Interviewer: The target is an allene oxide cyclase barrel-like domain-containing protein from Actinomadura.

Target sequence: MRSLIAKGAVAASVVAIGGTMAVWTTSAQAGDTGRSRVLDLNVRNDQYAFVDLGAPGASVGDRYVFSDTLSGDADGEDGGSCEIVRVDGAKITTSCVISLRLPRGALTVQALWVRGTGPLTMAVTGGTGDYRDARGELVATDIQTPHEAYRLRVLAG

Starting minibinder: MELTQEEQKELFEELEERYPEEIEGWTVVQFMMFYFQFEVENPDATKEELKEAFLELAKEYRDQ

Computed backbone of the complex, before any changes:
């Protein structure tokens, strides 16, 4: 057996000559029951539409929808919306929900966001598959730029 | 300034044609998202002021 692996870190193969050693980084690699998993994801903004419910310009109740392709520690996609809930001059505050689809399951995240600010921390509100009963946070940086990234920390239940 | 989404796309195409290296990596979606906040902050700005502001934003990210 060996090799094993599993873990956040993995062993190299080793031969006995001179020393049998697979170097393991065995730091708490707990198969499928880890307490926390971190996924670093790159975000590519794919589609966007603004839904204007009334007066021109930004007003409470307006929203936009978007979709992104995710890559990095996992490949996937997301889509979401942000609804304007407060306008104070040029300061626009939105309530945002994003649904992510990743290879090992789905996640939902939610936050109140003052547009143009960051980093934005979103609460993990649920999941499916390997993320059933998930808690945690997603931190978005460089939002709406080519460098947009999510750091997703999932605390499996 | 009030631009339709089609006018926003046309303006971004102009940026791609004239400044391809300066905005490498940026997409029309990101430009439209930028336009939204810019227009709120600068309702009387001109198209040229919008383009200049976007180019300056892109420069800031290139210089990181």
């Amino acid at each position: 057996m060996r090799s094993l692996i599993a873990k956040g870190a993995v062993a190299a193969s080793v031969v006995a000559i001179g020393g049998t050693m697979a170097v393991w980084t065995t730091s708490a690699q707990a198969g499928d029951t880890g307490r926390s998993r971190v996924l670093d994801l790159n975000v590519r903004n794919d589609q966007y539409a603004f839904v204007d419910l009334g007066a021109p310009g930004a007003s409470v109740g307006d929203r936009y929808v978007f979709s992104d392709t995710l890559s990095g520690d996992a490949d996937g996609e997301d889509g979401g919306s942000c609804e304007i809930v407060r306008v104070d001059g040029a300061k626009i505050t939105t309530s945002c929900v994003i649904s992510l689809r990743l290879p090992r399951g789905a996640l939902t995240v939610q936050a109140l966001w003052v547009r143009g600010t960051g980093p934005l921390t979103m609460a993990v509100t649920g999941g499916t598959g390997d993320y059933r009963d998930a808690r945690g946070e997603l931190v978005a940086t460089d939002i709406q730029t080519p460098h947009e990234a999510y750091r997703l920390r999932v605390l499996a239940g | 300034m009030e631009l339709t989404q089609e006018e926003q796309k046309e303006l971004f195409e102009e940026l791609e044609e004239r400044y391809p290296e300066e905005i490498e990596g940026w997409t029309v979606v990101q430009f439209m998202m930028f336009y939204f906040q810019f227009e709120v902050e600068n309702p009387d700005a001109t198209k040229e002021e919008l383009k200049e502001a976007f180019l300056e934003l892109a420069k800031e990210y290139r210089d990181q």

Designer: All structures and binding effects here come from computation rather than measurement.

Interviewer: What do Gln30→Thr and Val40→Thr do in the binder's second helix?

Designer: Predicted affinity is about unchanged, so the starting design remains the reference. Gln30 hydrogen-bonds to the target's Asn45 and the backbone of Thr145; the shorter threonine touches both without those bonds. Thr40, shaped like valine, still meets target Ala90 and Ile92. The contacts don't explain why the lost bonds cost so little.

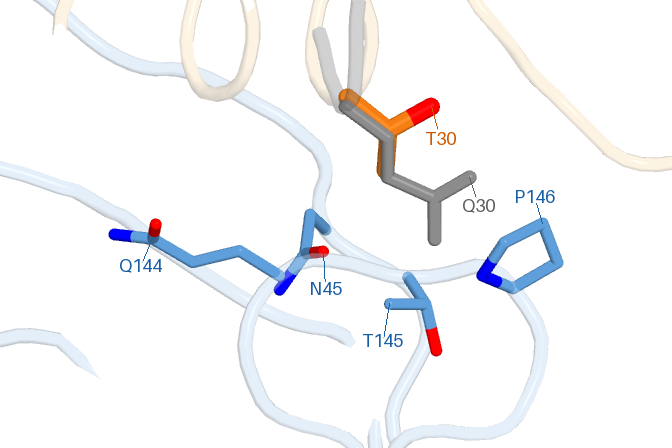
Gln30→Thr near target Asn45 and Thr145, with the old side chain gray, the new one orange and target residues blue. Dashes in these pictures mark polar contacts in a single prediction; the description keeps to bonds found in a majority of the models.

Interviewer: And Gln37→Ile with Glu39→Lys, along the same helix?

Designer: This variant is expected to reduce affinity. Isoleucine rests against target Arg115, but its nonpolar side chain cannot replace glutamine's hydrogen bond to the backbone of target Ala90. Position 39 only grazes target Gly57 either way, though its charge reversal could also contribute.

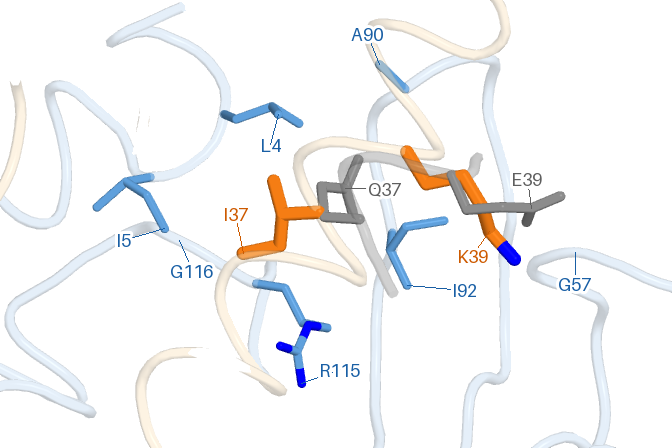
Gln37→Ile and Glu39→Lys with target Gly57, Ala90 and Arg115.

Interviewer: What about Trp26→Leu, in the loop before that helix?

Designer: The complex is predicted to be about as stable. Tryptophan lies against Thr145 and Pro146 in a target loop, whereas leucine reaches only Pro146. Binder Gln30 also loses its hold on Thr145. Apparently the large ring is dispensable here, but the reference keeps it.

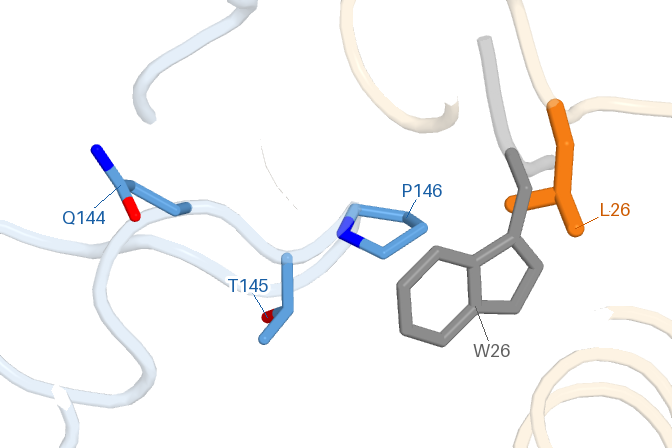
Trp26→Leu beside target Gln144, Thr145 and Pro146.

Interviewer: How does Phe36→Arg fare in the second helix?

Designer: It is predicted to destabilize the complex. Phenylalanine sits among the target's Phe50, Ala58 and Arg115, and arginine retains only Phe50. A positive charge probably suits this largely hydrophobic patch poorly, especially beside Arg115.

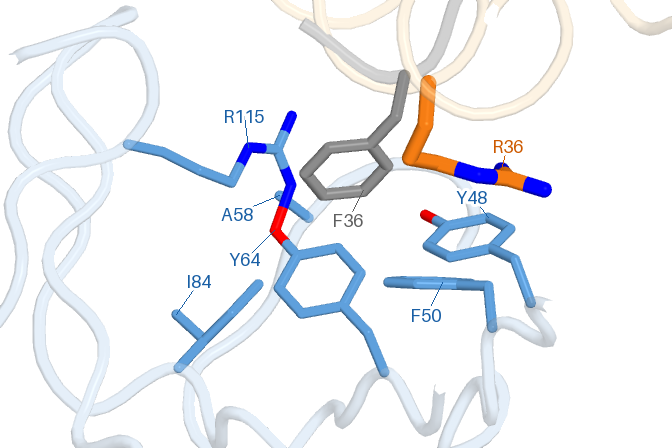
Phe36→Arg with target Phe50, Ala58 and Arg115.

Interviewer: Suppose Trp26→Phe comes with Met33→Leu, in the second helix?

Designer: Together they are expected to reduce affinity. The smaller ring at 26 loses target Thr145. Leu33 keeps methionine's contacts with target Tyr48 and Gln144 and adds Tyr64, so an extra contact is no guarantee of improvement. Either substitution could be responsible.

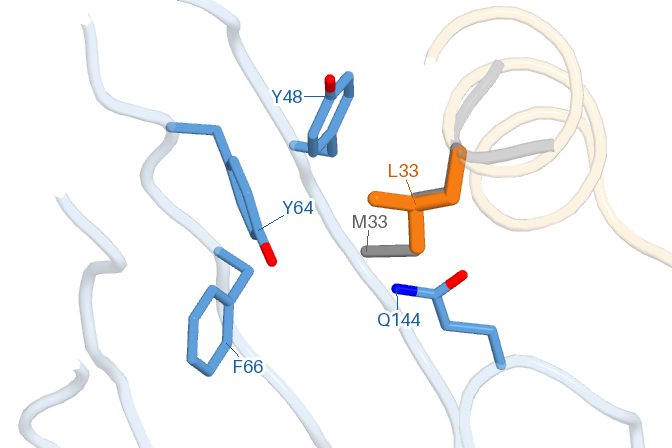
Met33→Leu among target Tyr48, Tyr64 and Gln144.

Interviewer: What of Glu2→Phe near the binder's N-terminus, with Tyr61→Leu in its third helix?

Designer: Expected affinity hardly moves, and neither is kept. Glu2 only brushes target Pro56, and phenylalanine finds no lasting partner. Tyr61 lies against target Asp142, Thr145 and His147; leucine keeps His147 and exchanges the others for Pro146.

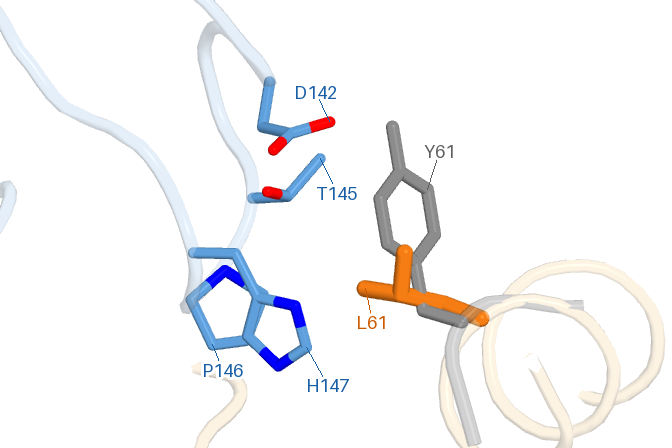
Tyr61→Leu with target Asp142, Thr145, Pro146 and His147.

Interviewer: And Trp26→Phe paired with Val29→Gln, early in the second helix?

Designer: That pair is predicted to destabilize the complex greatly. In the reference, Val29 nestles against Asn45, Gln47 and Tyr48 on a target strand, while Trp26 covers target Thr145 and Pro146. The variant cannot be placed reliably, so its contacts are unknown. Glutamine may be too long to fit against the strand, but its effect isn't isolated.

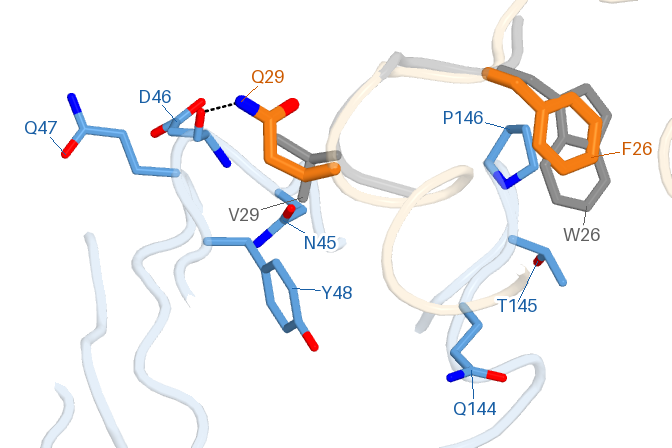
Val29→Gln and Trp26→Phe with target Asn45, Gln47, Tyr48 and Pro146.

Interviewer: What happens with Tyr61→Val alone?

Designer: It is expected to enhance affinity, and this variant becomes the reference. Valine keeps target Thr145 and His147 while giving up Asp142, and binder Gln30 loses contact with target Pro146. A compact side chain may sit more comfortably against this loop, although the contacts alone don't explain the gain.

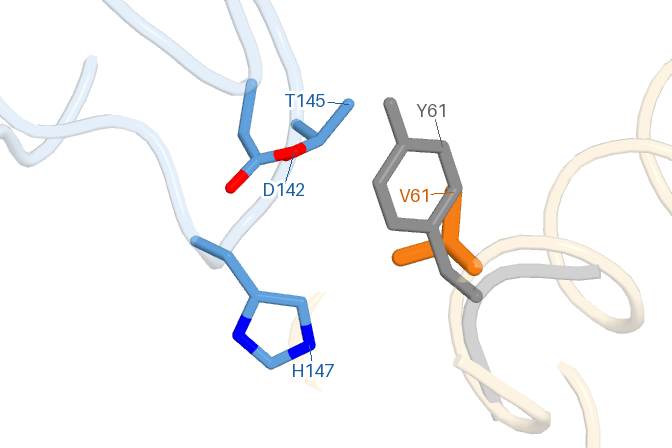
Tyr61→Val beside target Asp142, Thr145 and His147.

Interviewer: How about Gly25→Asn in the binder's loop, together with Gln37→Arg?

Designer: The prediction is a less stable complex. Asn25 leans on target Pro146, which glycine only skims. Arg37 meets target Gly116 but forfeits the hydrogen bonds that Gln37 makes in this reference to target Arg115 and the Ala90 backbone. Binder Phe36 and Val40 lose some packing too. Those losses plausibly outweigh the contacts gained elsewhere.

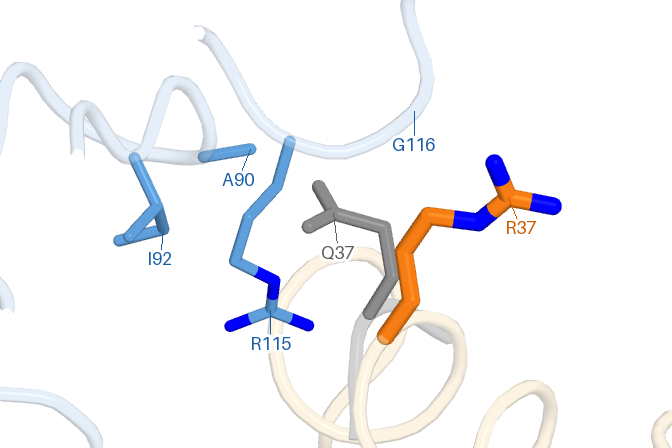
Gln37→Arg with target Ala90, Arg115 and Gly116.

Interviewer: What does Met33→Pro do?

Designer: It is predicted to stabilize the complex greatly, and joins Val61 in the reference. Proline preserves methionine's packing against target Tyr48 and Gln144, along with the hydrogen bond from its own backbone to target Arg115. Elsewhere, binder Val29 gains target Asp46, binder Gln30 regains Pro146, and binder Gln64 hydrogen-bonds to target Asp142.

Proline usually disrupts helices because it lacks a backbone amide hydrogen. Here its rigid ring may favor a local helix shape that fits the target, which would explain why the new contacts appear at other positions.

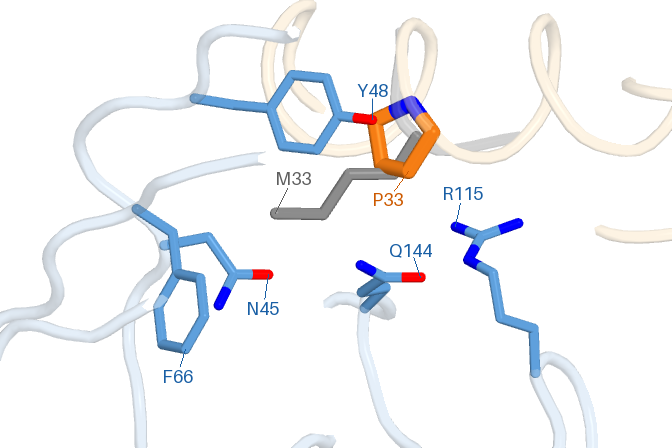
Met33→Pro among target Tyr48, Arg115 and Gln144.

Interviewer: And Trp26→Phe with Phe36→Trp?

Designer: They are expected to reduce affinity sharply. Phe26 retains target Thr145 and Pro146. Trp36 keeps the reference's contacts with target Phe50, Ala58, Ile84 and Arg115 and adds Ile92, but binder Val29 loses target Tyr48. The bulkier ring might shift the helix, although Phe26 could share the blame.

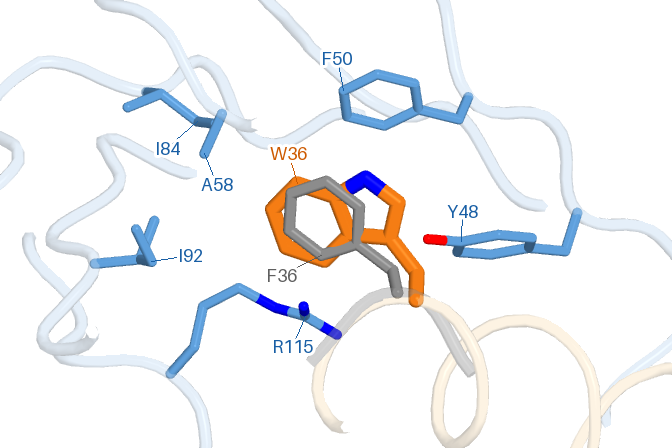
Phe36→Trp with target Phe50, Ile84, Ile92 and Arg115.

Interviewer: What follows from Gln30→Leu?

Designer: A large destabilization is predicted, with no dependable model of how the partners meet. Leucine's side chain cannot form glutamine's hydrogen bonds to target Asn45 and Thr145. Yet threonine also loses them and is tolerated in the earlier pair, so the likelier trouble is a bulky, wholly nonpolar group in polar surroundings.

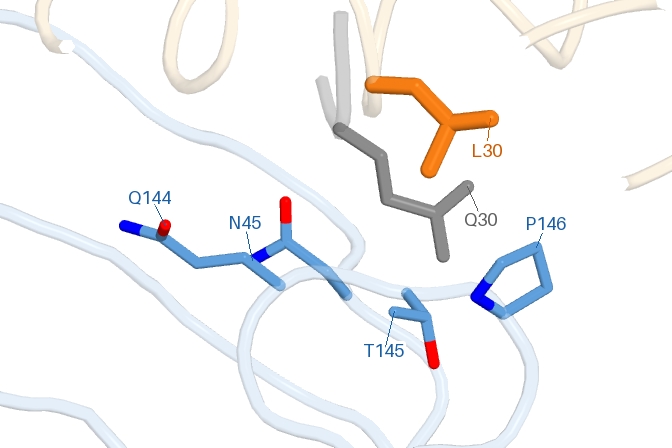
Gln30→Leu near target Asn45, Gln144 and Thr145.

Interviewer: How does Pro33→Leu compare with the reference?

Designer: It is expected to reduce affinity. Leucine keeps target Tyr48 and Gln144 and again reaches Tyr64, while binder Gln64 loses its bond to target Asp142. This supports the idea that backbone shape matters more here than added hydrophobic surface.

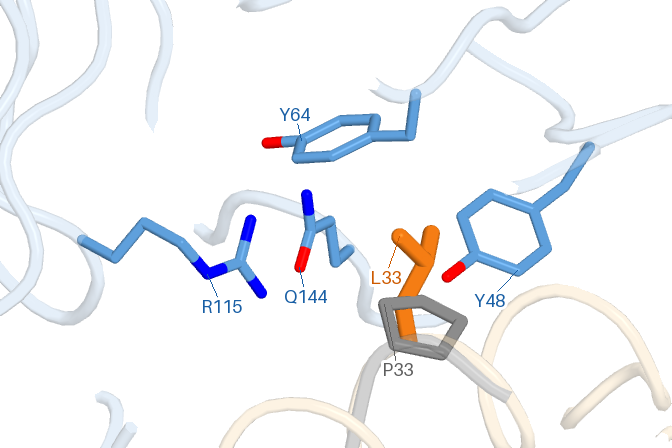
Pro33→Leu with target Tyr48, Tyr64 and Gln144.

Interviewer: What about Val29→Ala with Phe36→Leu?

Designer: This variant is predicted to stabilize the complex, and both substitutions enter the reference. Ala29 stays against target Asn45, Asp46 and Gln47 but releases Tyr48. Leu36 keeps target Phe50 and Arg115, trading Ala58 and Ile84 for Tyr64. Binder Gln5 now reaches target Phe50, and binder Thr27 hydrogen-bonds to the backbone of target Asn45, although binder Gln37 and Gln64 lose their respective bonds to Arg115 and Asp142. Smaller side chains may let the binder settle differently, but neither can be credited alone.

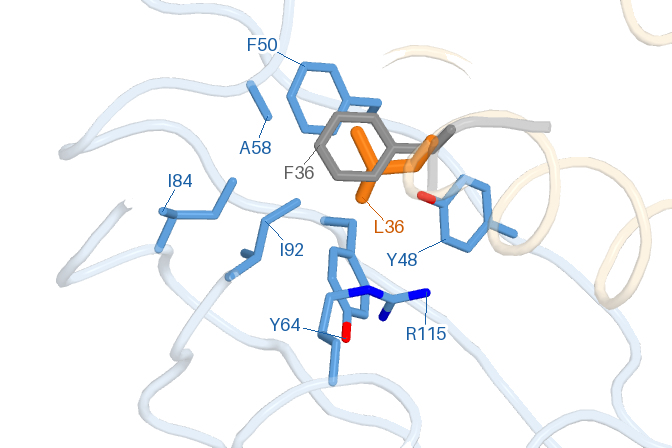
Phe36→Leu among target Phe50, Tyr64 and Arg115.

Interviewer: And Ala29→Gly?

Designer: Reduced affinity is expected. Without alanine's methyl group against the strand, position 29 makes only glancing contact with target Asn45 and Tyr48. Binder Gln30 loses its bond and packing with Asn45, though binder Thr27 rearranges to engage that residue. Glycine probably leaves a gap and may also loosen the helix.

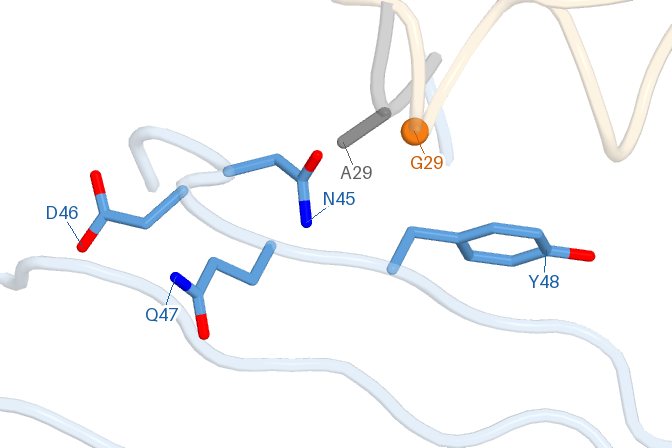
Ala29→Gly beside target Asn45, Asp46, Gln47 and Tyr48.

Interviewer: What does Thr27→Asn do in the binder's loop?

Designer: It leaves predicted affinity essentially level, so threonine stays. Both residues hydrogen-bond to the backbone of target Asn45, suggesting that either small polar residue serves. Binder Leu36 exchanges target Arg115 for Tyr48, and Arg115 bonds to binder Gln37 instead of the Pro33 backbone.

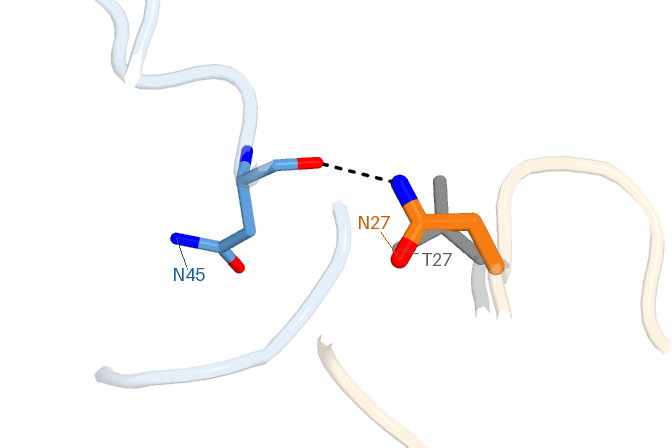
Thr27→Asn near target Asn45, with the old binder overlaid on the new pose.

Interviewer: Which design comes out best overall?

Designer: The one carrying Val29→Ala, Met33→Pro, Phe36→Leu and Tyr61→Val, which together are expected to enhance affinity greatly over the start.

Final sequence: MELTQEEQKELFEELEERYPEEIEGWTVAQFMPFYLQFEVENPDATKEELKEAFLELAKEVRDQ

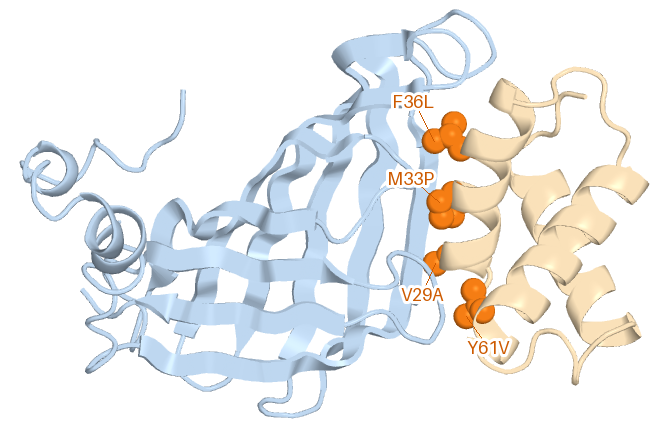
The whole final complex, with the target pale blue, the binder pale orange and side chains that differ from the start as orange spheres.

Interviewer: So what does this target want from a binder?

Designer: The predictions favor a second helix with compact side chains against the target's strand from Asn45 to Phe50. The clearest preference is proline at binder position 33, against target Tyr48 and Gln144. Alanine at 29 and leucine at 36 are favored as a pair.

Around that core, they favor polar residues at binder positions 27 and 30, facing target Asn45, and probably glutamine at 37 for the backbone of target Ala90. Valine suits position 61 beside target Thr145 and His147. Position 26 accepts tryptophan or leucine against target Pro146, and position 40 appears to accept valine or threonine against target Ala90 and Ile92.

They disfavor glycine at 29, leucine at 30 or 33, and arginine at 36. Phenylalanine at 26, glutamine at 29, tryptophan at 36, and isoleucine or arginine at 37 also deserve caution, though each appears only alongside another substitution. Overall, the predictions favor close fit and matching polarity over extra bulk.